Substitutions in a minibinder against ribosomal protein uS10

A methionine on a helix of the target sat in the middle of the binding site, between a largely nonpolar patch of strands and a cluster of polar side chains farther along the helix. The target was small ribosomal subunit protein uS10 from Spiroplasma, and the binder was a helical design of 63 residues. Nothing was measured at the bench: every structure and outcome here came from computational prediction.

Target sequence: MAQTRMRIKLKGYDHRVVDQSISKIIEAGQAAGAEVKGPIPLPTDKEIITIIRATHKYKDSREQFERRTHKRVIDIINPSVKVMDTLTRVQLPSGVEIEVK

Starting binder sequence: SEAAFEAELAALRPLFRRIARLPDERRVKLYAEMVYDNYPQKVSPERVERIRRLFEEVVEEER

Computed backbone of the complex, before any changes:
């Protein structure tokens, strides 16, 4: 009676690209007959990037940028080999990182 | 049954062949592990190892 759950997590800096990508995965899974749960947004990671130019004469010349990592997760319940095959065919743009657990 | 499992191994071979041909080695590893970890039937560690060996055979055949 074991129920298998395959969790797919997408991460990226552009939330629009991440959302488009997770939608493609959901559509592919559903087309293959999978039961899909989600998408569930996970907390956004924030990173501060400070740039200091070595040739600047001004003492406190700094620029700061904020980079956010947007994350989404879905669960696929009892994935078949057909579902896994379909997932390997989904093309993901650069800037999106996929993890499968 | 052992016969049913061997039939499922044979069904996995085309999927593994396609995964092995992917140009991105990170995707090859990701999708191979997806199959090992999410195989649709509950299997013993010995059978998981047989699934892994099948992928290794396929990778060698594709070289």
């Amino acid at each position: 009676m074991a129920q298998t759950r395959m969790r797919i997590k997408l991460k990226g800096y552009d939330h629009r690209v991440v959302d488009q990508s997770i939608s493609k995965i959901i559509e592919a899974g559903q087309a293959a007959g999978a039961e899909v749960k989600g998408p569930i947004p996970l907390p956004t990671d924030k990173e501060i990037i400070t740039i200091i130019r070595a040739t600047h004469k001004y003492k406190d010349s700094r620029e700061q940028f904020e980079r956010r990592t947007h994350k989404r997760v879905i669960d696929i319940i009892n994935p078949s080999v057909k579902v896994m095959d379909t997932l390997t065919r989904v093309q993901l743009p650069s800037g999106v990182e996929i993890e499968v657990k | 049954s052992e016969a049913a499992f061997e039939a499922e191994l044979a069904a996995l071979r085309p999927l593994f062949r396609r995964i092995a041909r992917l140009p991105d080695e990170r995707r090859v590893k990701l999708y191979a592990e997806m199959v090992y970890d999410n195989y649709p039937q509950k299997v013993s560690p010995e059978r998981v190892e047989r699934i892994r060996r099948l992928f290794e055979e396929v990778v060698e055949e594709e070289r």

In the starting model, the binder's first helix followed the target helix, placing Leu12 on target Val81, Leu15 on Asp85, Ile19 on Thr88, and Arg18 among Asp85, Thr88 and Arg89. From the binder's second helix, Met34, Val35 and Pro40 surrounded the central methionine, target Met84, while Leu30 and Asn38 lay against the target's strands and Tyr31 met its Thr88. Each round was compared with the parent, meaning the best design up to that point.

Round 1 changed binder arginine 18 to histidine and proline 23 to histidine, a pair predicted to be strongly deleterious. Arg18 had formed a salt bridge with target Asp85 and hydrogen bonds to that residue's backbone and to Thr88, whereas Pro23, in a loop, had no lasting contact. Histidine is shorter and mostly uncharged, so it was unlikely to keep the salt bridge. However, the variant could not be placed reliably on the target, and the cause stayed open.

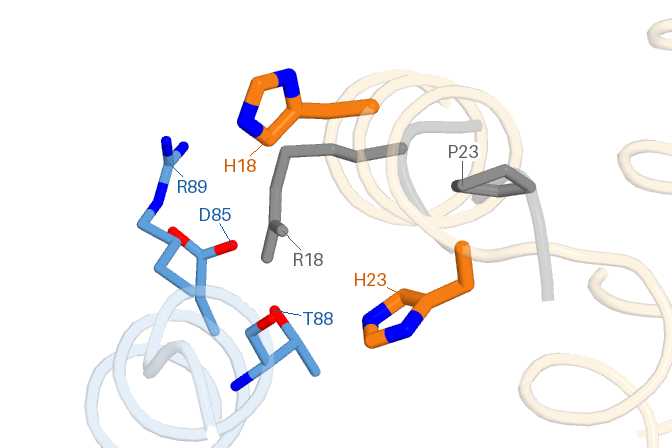
Arginine 18 and proline 23 to histidine, overlaid on the parent's pose, with old side chains gray, new ones orange, and target Asp85, Thr88 and Arg89 blue. Only one of the repeated predictions is pictured each time, with dashes for its possible hydrogen bonds; the text counts only contacts that most of the models share.

Round 2 combined arginine 18 to histidine, alanine 32 to glycine and asparagine 38 to valine. The set was predicted to be highly deleterious, and no dependable binding arrangement emerged. In the parent, Asn38 had rested on target Met6. Binder Ala32 had made no steady contact, although a flexible glycine there may have loosened the second helix.

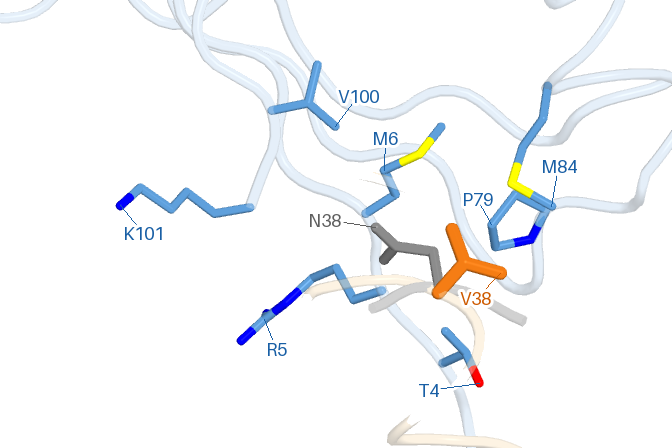
Asparagine 38 to valine, overlaid on the parent's pose near target Met6, Pro79 and Met84.

In round 3, alanine 11 to glutamate, arginine 18 to histidine and valine 35 to isoleucine were together predicted to be strongly deleterious. Binder Ala11 had no consistent partner, but Val35 had touched target Met84, so the center of the site and the polar contacts of binder Arg18 were altered at once. The new model was too uncertain to show which mattered.

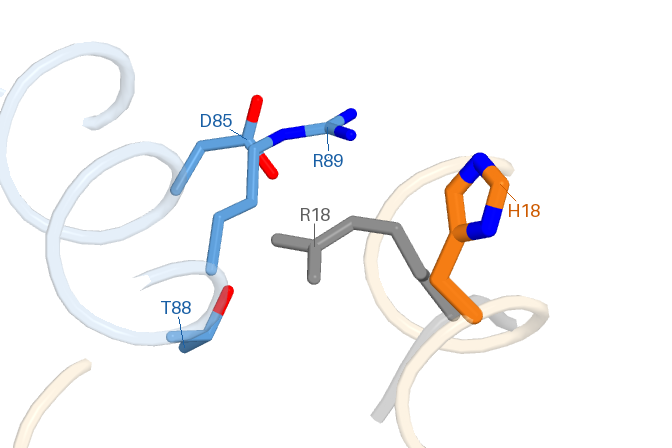
Arginine 18 to histidine, overlaid on the parent's pose beside target Asp85, Thr88 and Arg89.

Round 4 took tyrosine 31 to leucine, asparagine 38 to valine and arginine 47 to lysine. This was predicted to be deleterious, though less severely than the earlier rounds. Leucine may have covered target Thr88 less well than the tyrosine ring had, while binder Arg47, in the third helix, had no regular contact to lose. The variant's placement was unresolved.

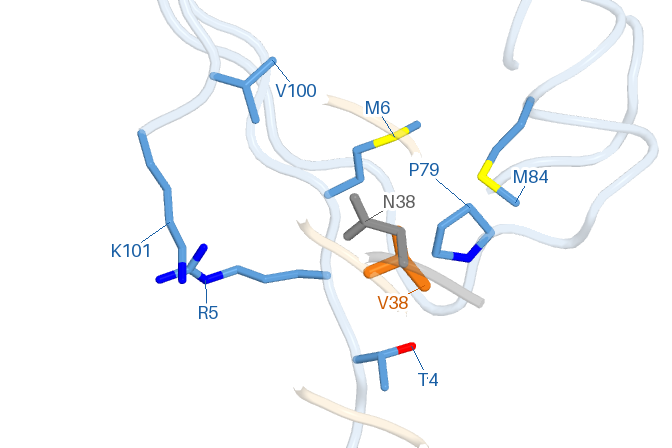
Asparagine 38 to valine, with target Met6, Pro79, Met84 and Val100.

Round 5 introduced arginine 18 to tyrosine, asparagine 38 to leucine and proline 40 to glutamine, with a strongly deleterious predicted effect. Binder Pro40 had nestled against target Ser80, Val81 and Met84, and the other two residues had also been in the interface. With three contact positions changed and no trustworthy new pose, none could be singled out.

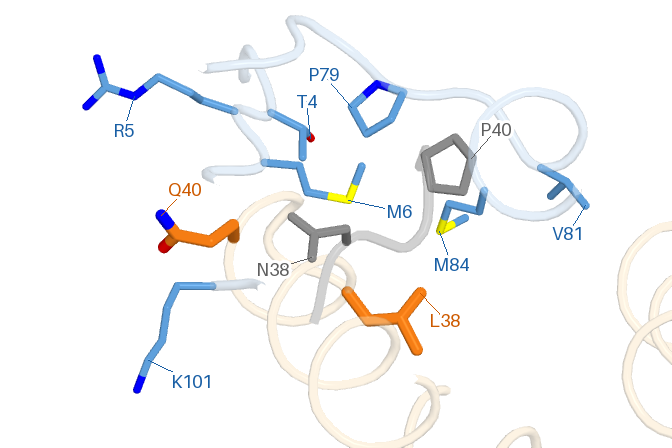
Proline 40 to glutamine and asparagine 38 to leucine, overlaid on the parent's pose near target Met6, Val81 and Met84.

The substitutions in round 6 were leucine 12 to phenylalanine, asparagine 38 to alanine and lysine 42 to arginine. They were predicted to be severely deleterious, leaving the binder's position in doubt. Phenylalanine may have crowded target Val81, and alanine offered less surface to target Met6. Binder Lys42 had only grazed target Ala2.

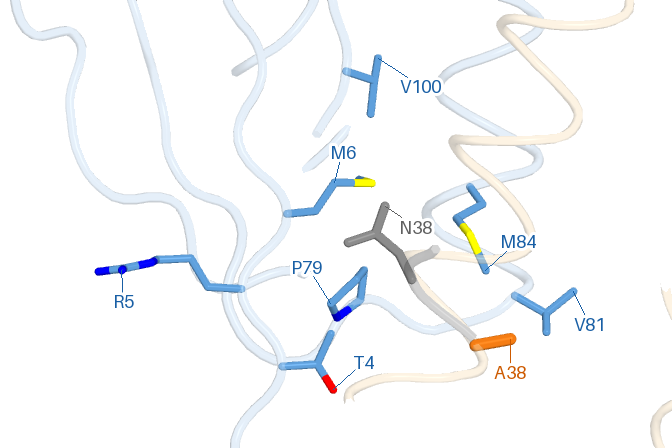
Asparagine 38 to alanine, overlaid on the parent's pose near target Met6, Pro79 and Met84.

Round 7 changed leucine 15 to proline, isoleucine 19 to valine and lysine 42 to tyrosine, and was predicted to be strongly deleterious. Binder Leu15 and Ile19 had rested against target Asp85 and Thr88. Proline lacks the backbone hydrogen that bonds one helical turn to the next, so it plausibly distorted the first helix, though no reliable complex was available to confirm this.

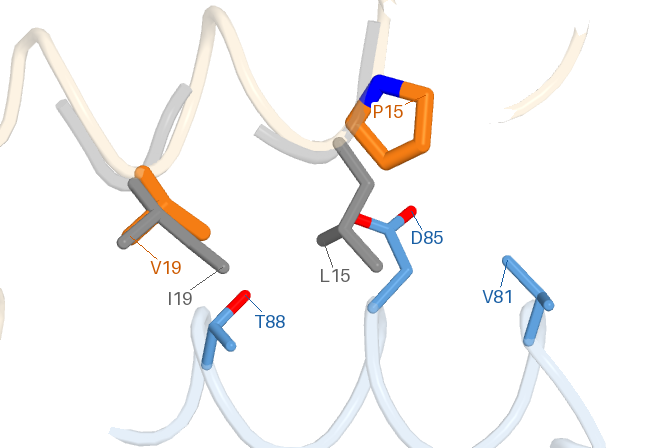
Leucine 15 to proline and isoleucine 19 to valine, overlaid on the parent's pose beside target Val81, Asp85 and Thr88.

Round 8 paired arginine 18 to histidine with asparagine 38 to valine. A large deleterious effect was predicted, and it was unclear what became of the old contacts with target Asp85, Thr88 and Met6. As this was round 2 without the glycine, that substitution had not been needed for the earlier loss.

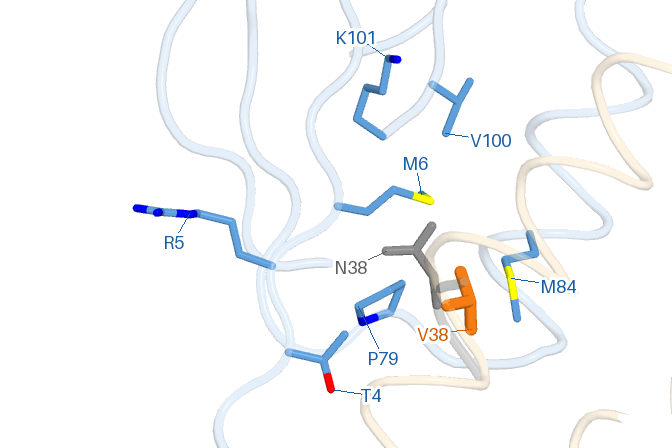
Asparagine 38 to valine, overlaid on the parent's pose among target Thr4, Met6, Pro79 and Met84.

In round 9, arginine 27 to glutamine, leucine 30 to phenylalanine and valine 35 to glutamine were predicted to be highly deleterious. Binder Leu30 had lain along target Ile98, Glu99 and Val100, and Arg27 had brushed Val90 and Leu92. The variant found no clear seat. A rigid ring may have fitted the strand poorly, or a polar glutamine may have been ill suited to target Met84.

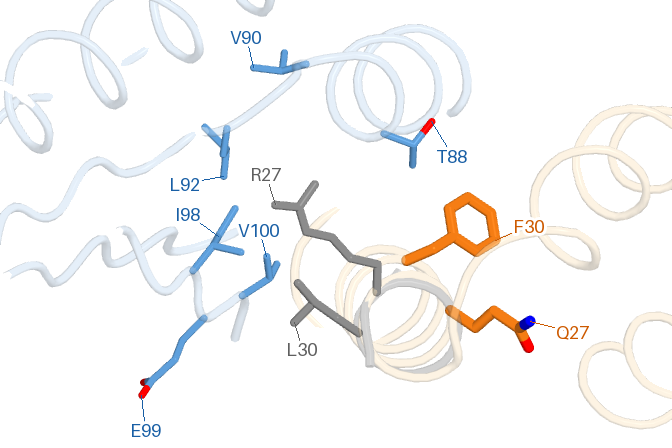
Leucine 30 to phenylalanine and arginine 27 to glutamine, overlaid on the parent's pose near target Val90, Leu92, Ile98 and Val100.

Round 10 brought arginine 27 to isoleucine, tyrosine 31 to glutamate and methionine 34 to threonine, a combination predicted to be strongly deleterious. Binder Met34 had spanned target Met6, Met84 and Val100, bridging helix and strands. Threonine was probably too short for that role, and glutamate put a charge where a ring had met target Thr88. Without a credible pose, both explanations remained inferences.

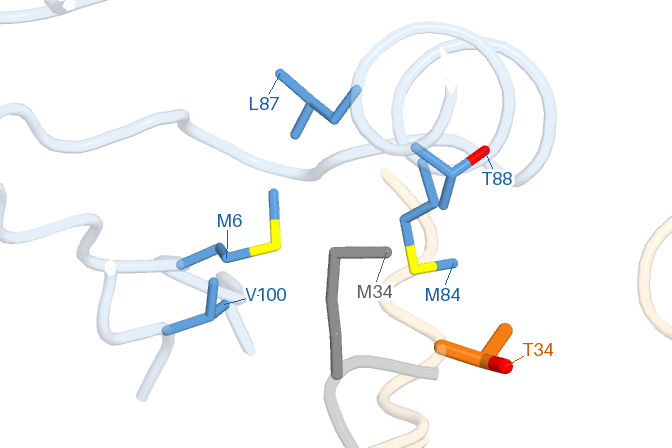
Methionine 34 to threonine, overlaid on the parent's pose among target Met6, Met84 and Val100.

Round 11 changed leucine 30 to proline, tyrosine 31 to tryptophan and asparagine 38 to isoleucine. The result was predicted to be severely deleterious. All three original residues had faced the target from the second helix, and a proline there may have disturbed the whole face. New contacts could not be assigned.

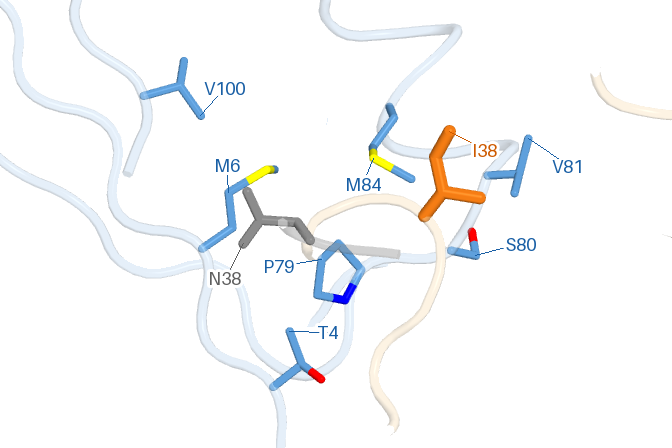
Asparagine 38 to isoleucine, overlaid on the parent's pose near target Met6, Pro79 and Met84.

Round 12 paired asparagine 38 to valine with proline 40 to alanine, and was predicted to be strongly beneficial. Where Asn38 had touched only target Met6, Val38 also reached Pro79 and Met84, a nonpolar group well matched to its methyl groups. Ala40 gave up the proline's contacts, and binder Val35 eased away from Met84. Meanwhile binder Leu15 gained target Val81, and binder Gln41 settled against target Thr4 and hydrogen bonded to the backbone of Arg5.

Val38 had appeared in three losing variants, all retaining Pro40, so removing the proline may have let the end of the helix reseat. Those variants carried other substitutions too, however, and neither change was tested alone. Both were carried forward in the new parent.

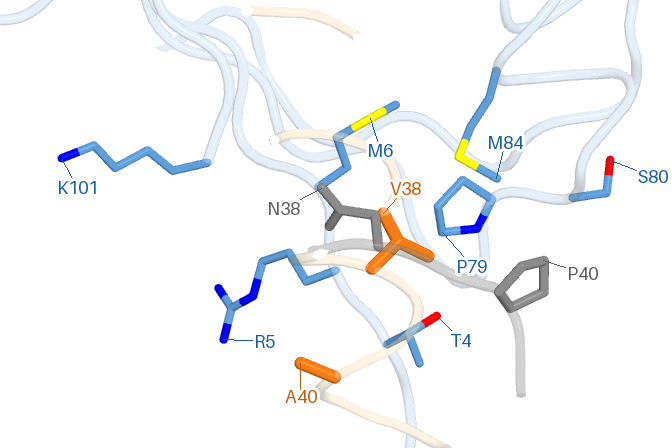
Asparagine 38 to valine and proline 40 to alanine, with target Thr4, Arg5, Met6, Pro79 and Met84.

Round 13 combined alanine 11 to glutamate, arginine 18 to histidine and proline 23 to histidine. Together they were predicted to be beneficial. The longer Glu11 leaned on target Val81, which alanine had scarcely reached, and binder Leu15 extended to target Met84. His18 lost the bonds to target Asp85 but kept a hydrogen bond to Thr88 and contact with Arg89, now without two positive charges side by side. His23 made no steady contact.

The same two histidines had been strongly deleterious in round 1. Perhaps the reseated second helix, Glu11 or both made the salt bridge dispensable. All three substitutions joined the parent.

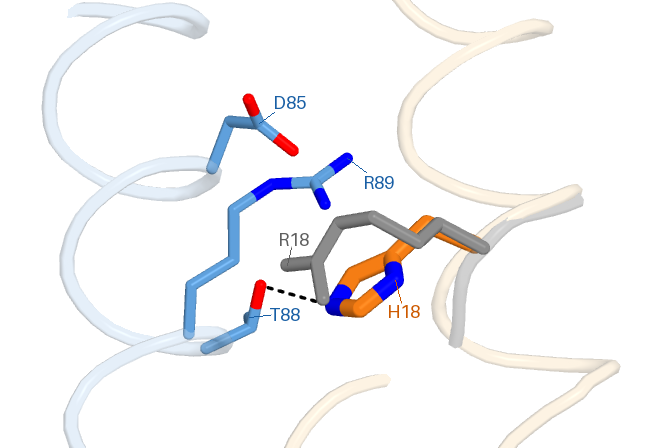
Arginine 18 to histidine, with target Asp85, Thr88 and Arg89.

Round 14 took glutamate 11 to lysine, leucine 15 to glutamate and tyrosine 31 to glutamate, with a strongly deleterious predicted effect. Binder Leu15 had by then covered target Val81, Met84 and Asp85, so a glutamate there would probably have been partly buried next to another acid. Glutamate at binder position 31 had also featured in the loss in round 10. The variant could not be positioned with confidence.

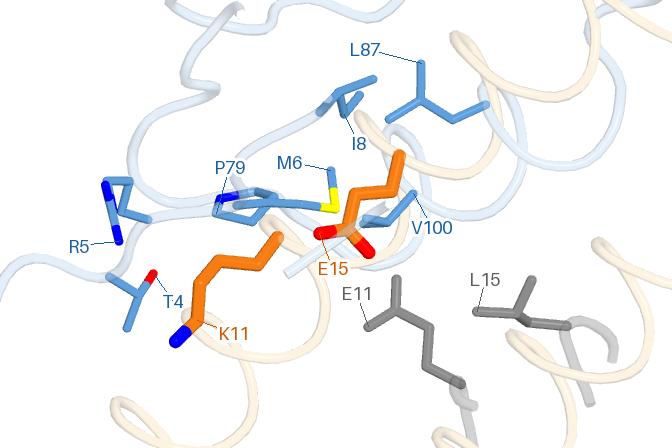
Leucine 15 to glutamate and glutamate 11 to lysine, overlaid on the parent's pose, with target Met6, Ile8, Pro79 and Leu87.

In round 15, valine 38 to phenylalanine and tyrosine 39 to leucine were predicted to be highly deleterious. Phe38 kept target Pro79 and Met84 but exchanged Met6 for Thr4. Binder Gln41 and Lys42 both lost contact with Thr4, and the hydrogen bond to target Arg5 disappeared, suggesting that the ring had displaced its neighbors. Leu39 lacked the tyrosine's faint touch on target Val81 and Met84, and a regained contact between binder Leu30 and target Ile98 did not compensate.

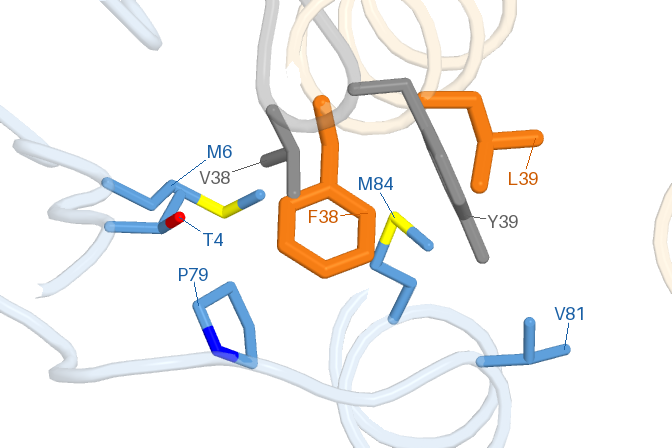
Valine 38 to phenylalanine and tyrosine 39 to leucine, with target Thr4, Met6, Pro79, Val81 and Met84.

Round 16 changed glutamate 11 to leucine, histidine 18 to phenylalanine and valine 35 to tyrosine. This set was predicted to be strongly deleterious. Phe18 lay against target Thr88 and Arg89 but could not supply the hydrogen bond, and Leu11 fell away from target Val81. Tyr35 reached target Met84 as binder Leu15 lost it, while binder Leu30 regained target Ile98. The added bulk seemed to trade existing contacts for less useful ones.

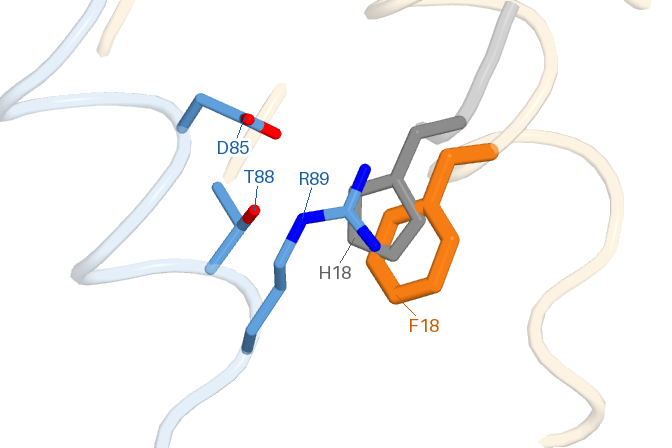
Histidine 18 to phenylalanine, with target Asp85, Thr88 and Arg89.

Round 17 introduced leucine 15 to phenylalanine, histidine 18 to asparagine and glutamine 41 to leucine, and was predicted to be severely deleterious. No settled complex was obtained. Phenylalanine may have been too large against the target helix, asparagine may have fallen short of target Thr88, and leucine had no polar side chain to offer the backbone of target Arg5.

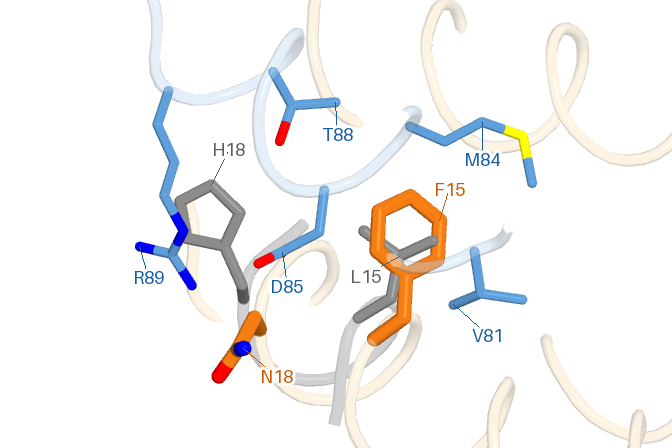
Leucine 15 to phenylalanine and histidine 18 to asparagine, overlaid on the parent's pose beside target Val81, Met84, Asp85 and Thr88.

The best design was the one from round 13, carrying Glu11, His18, His23, Val38 and Ala40. Relative to the start, these substitutions together were predicted to be strongly beneficial, and the interface was modelled with confidence.

Final binder sequence: SEAAFEAELAELRPLFRHIARLHDERRVKLYAEMVYDVYAQKVSPERVERIRRLFEEVVEEER

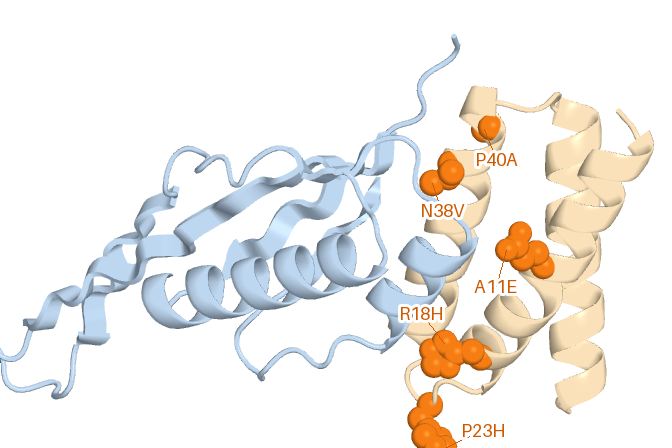
The whole final complex, with the target pale blue, the binder pale orange and side chains that differ from the start as orange spheres.

Overall, the predictions favored moderately sized nonpolar side chains around target Met84: binder Leu15 reaching across from target Val81, a long Met34 bridging to Met6 and Val100, and a compact Val38 beside Met6 and Pro79, accompanied by alanine at position 40. Around this core, binder Glu11 and Leu12 covered target Val81, Ile19 and Tyr31 met Thr88, and Leu30 lay on Glu99 and Val100. At the edges, the favored design used polar side chains, with binder His18 hydrogen bonding to target Thr88, Gln41 bonding to the Arg5 backbone, and Lys42 resting on Thr4.

The predictions disfavored variants with proline at binder position 15 or 30, glutamate at 15 or 31, a short side chain at 34, or new phenylalanine, tyrosine or tryptophan rings in the interface. Each of these came with other substitutions, so they were cautions rather than isolated effects. Context mattered, since His18 and Val38 each appeared in several losing combinations as well as in the best one.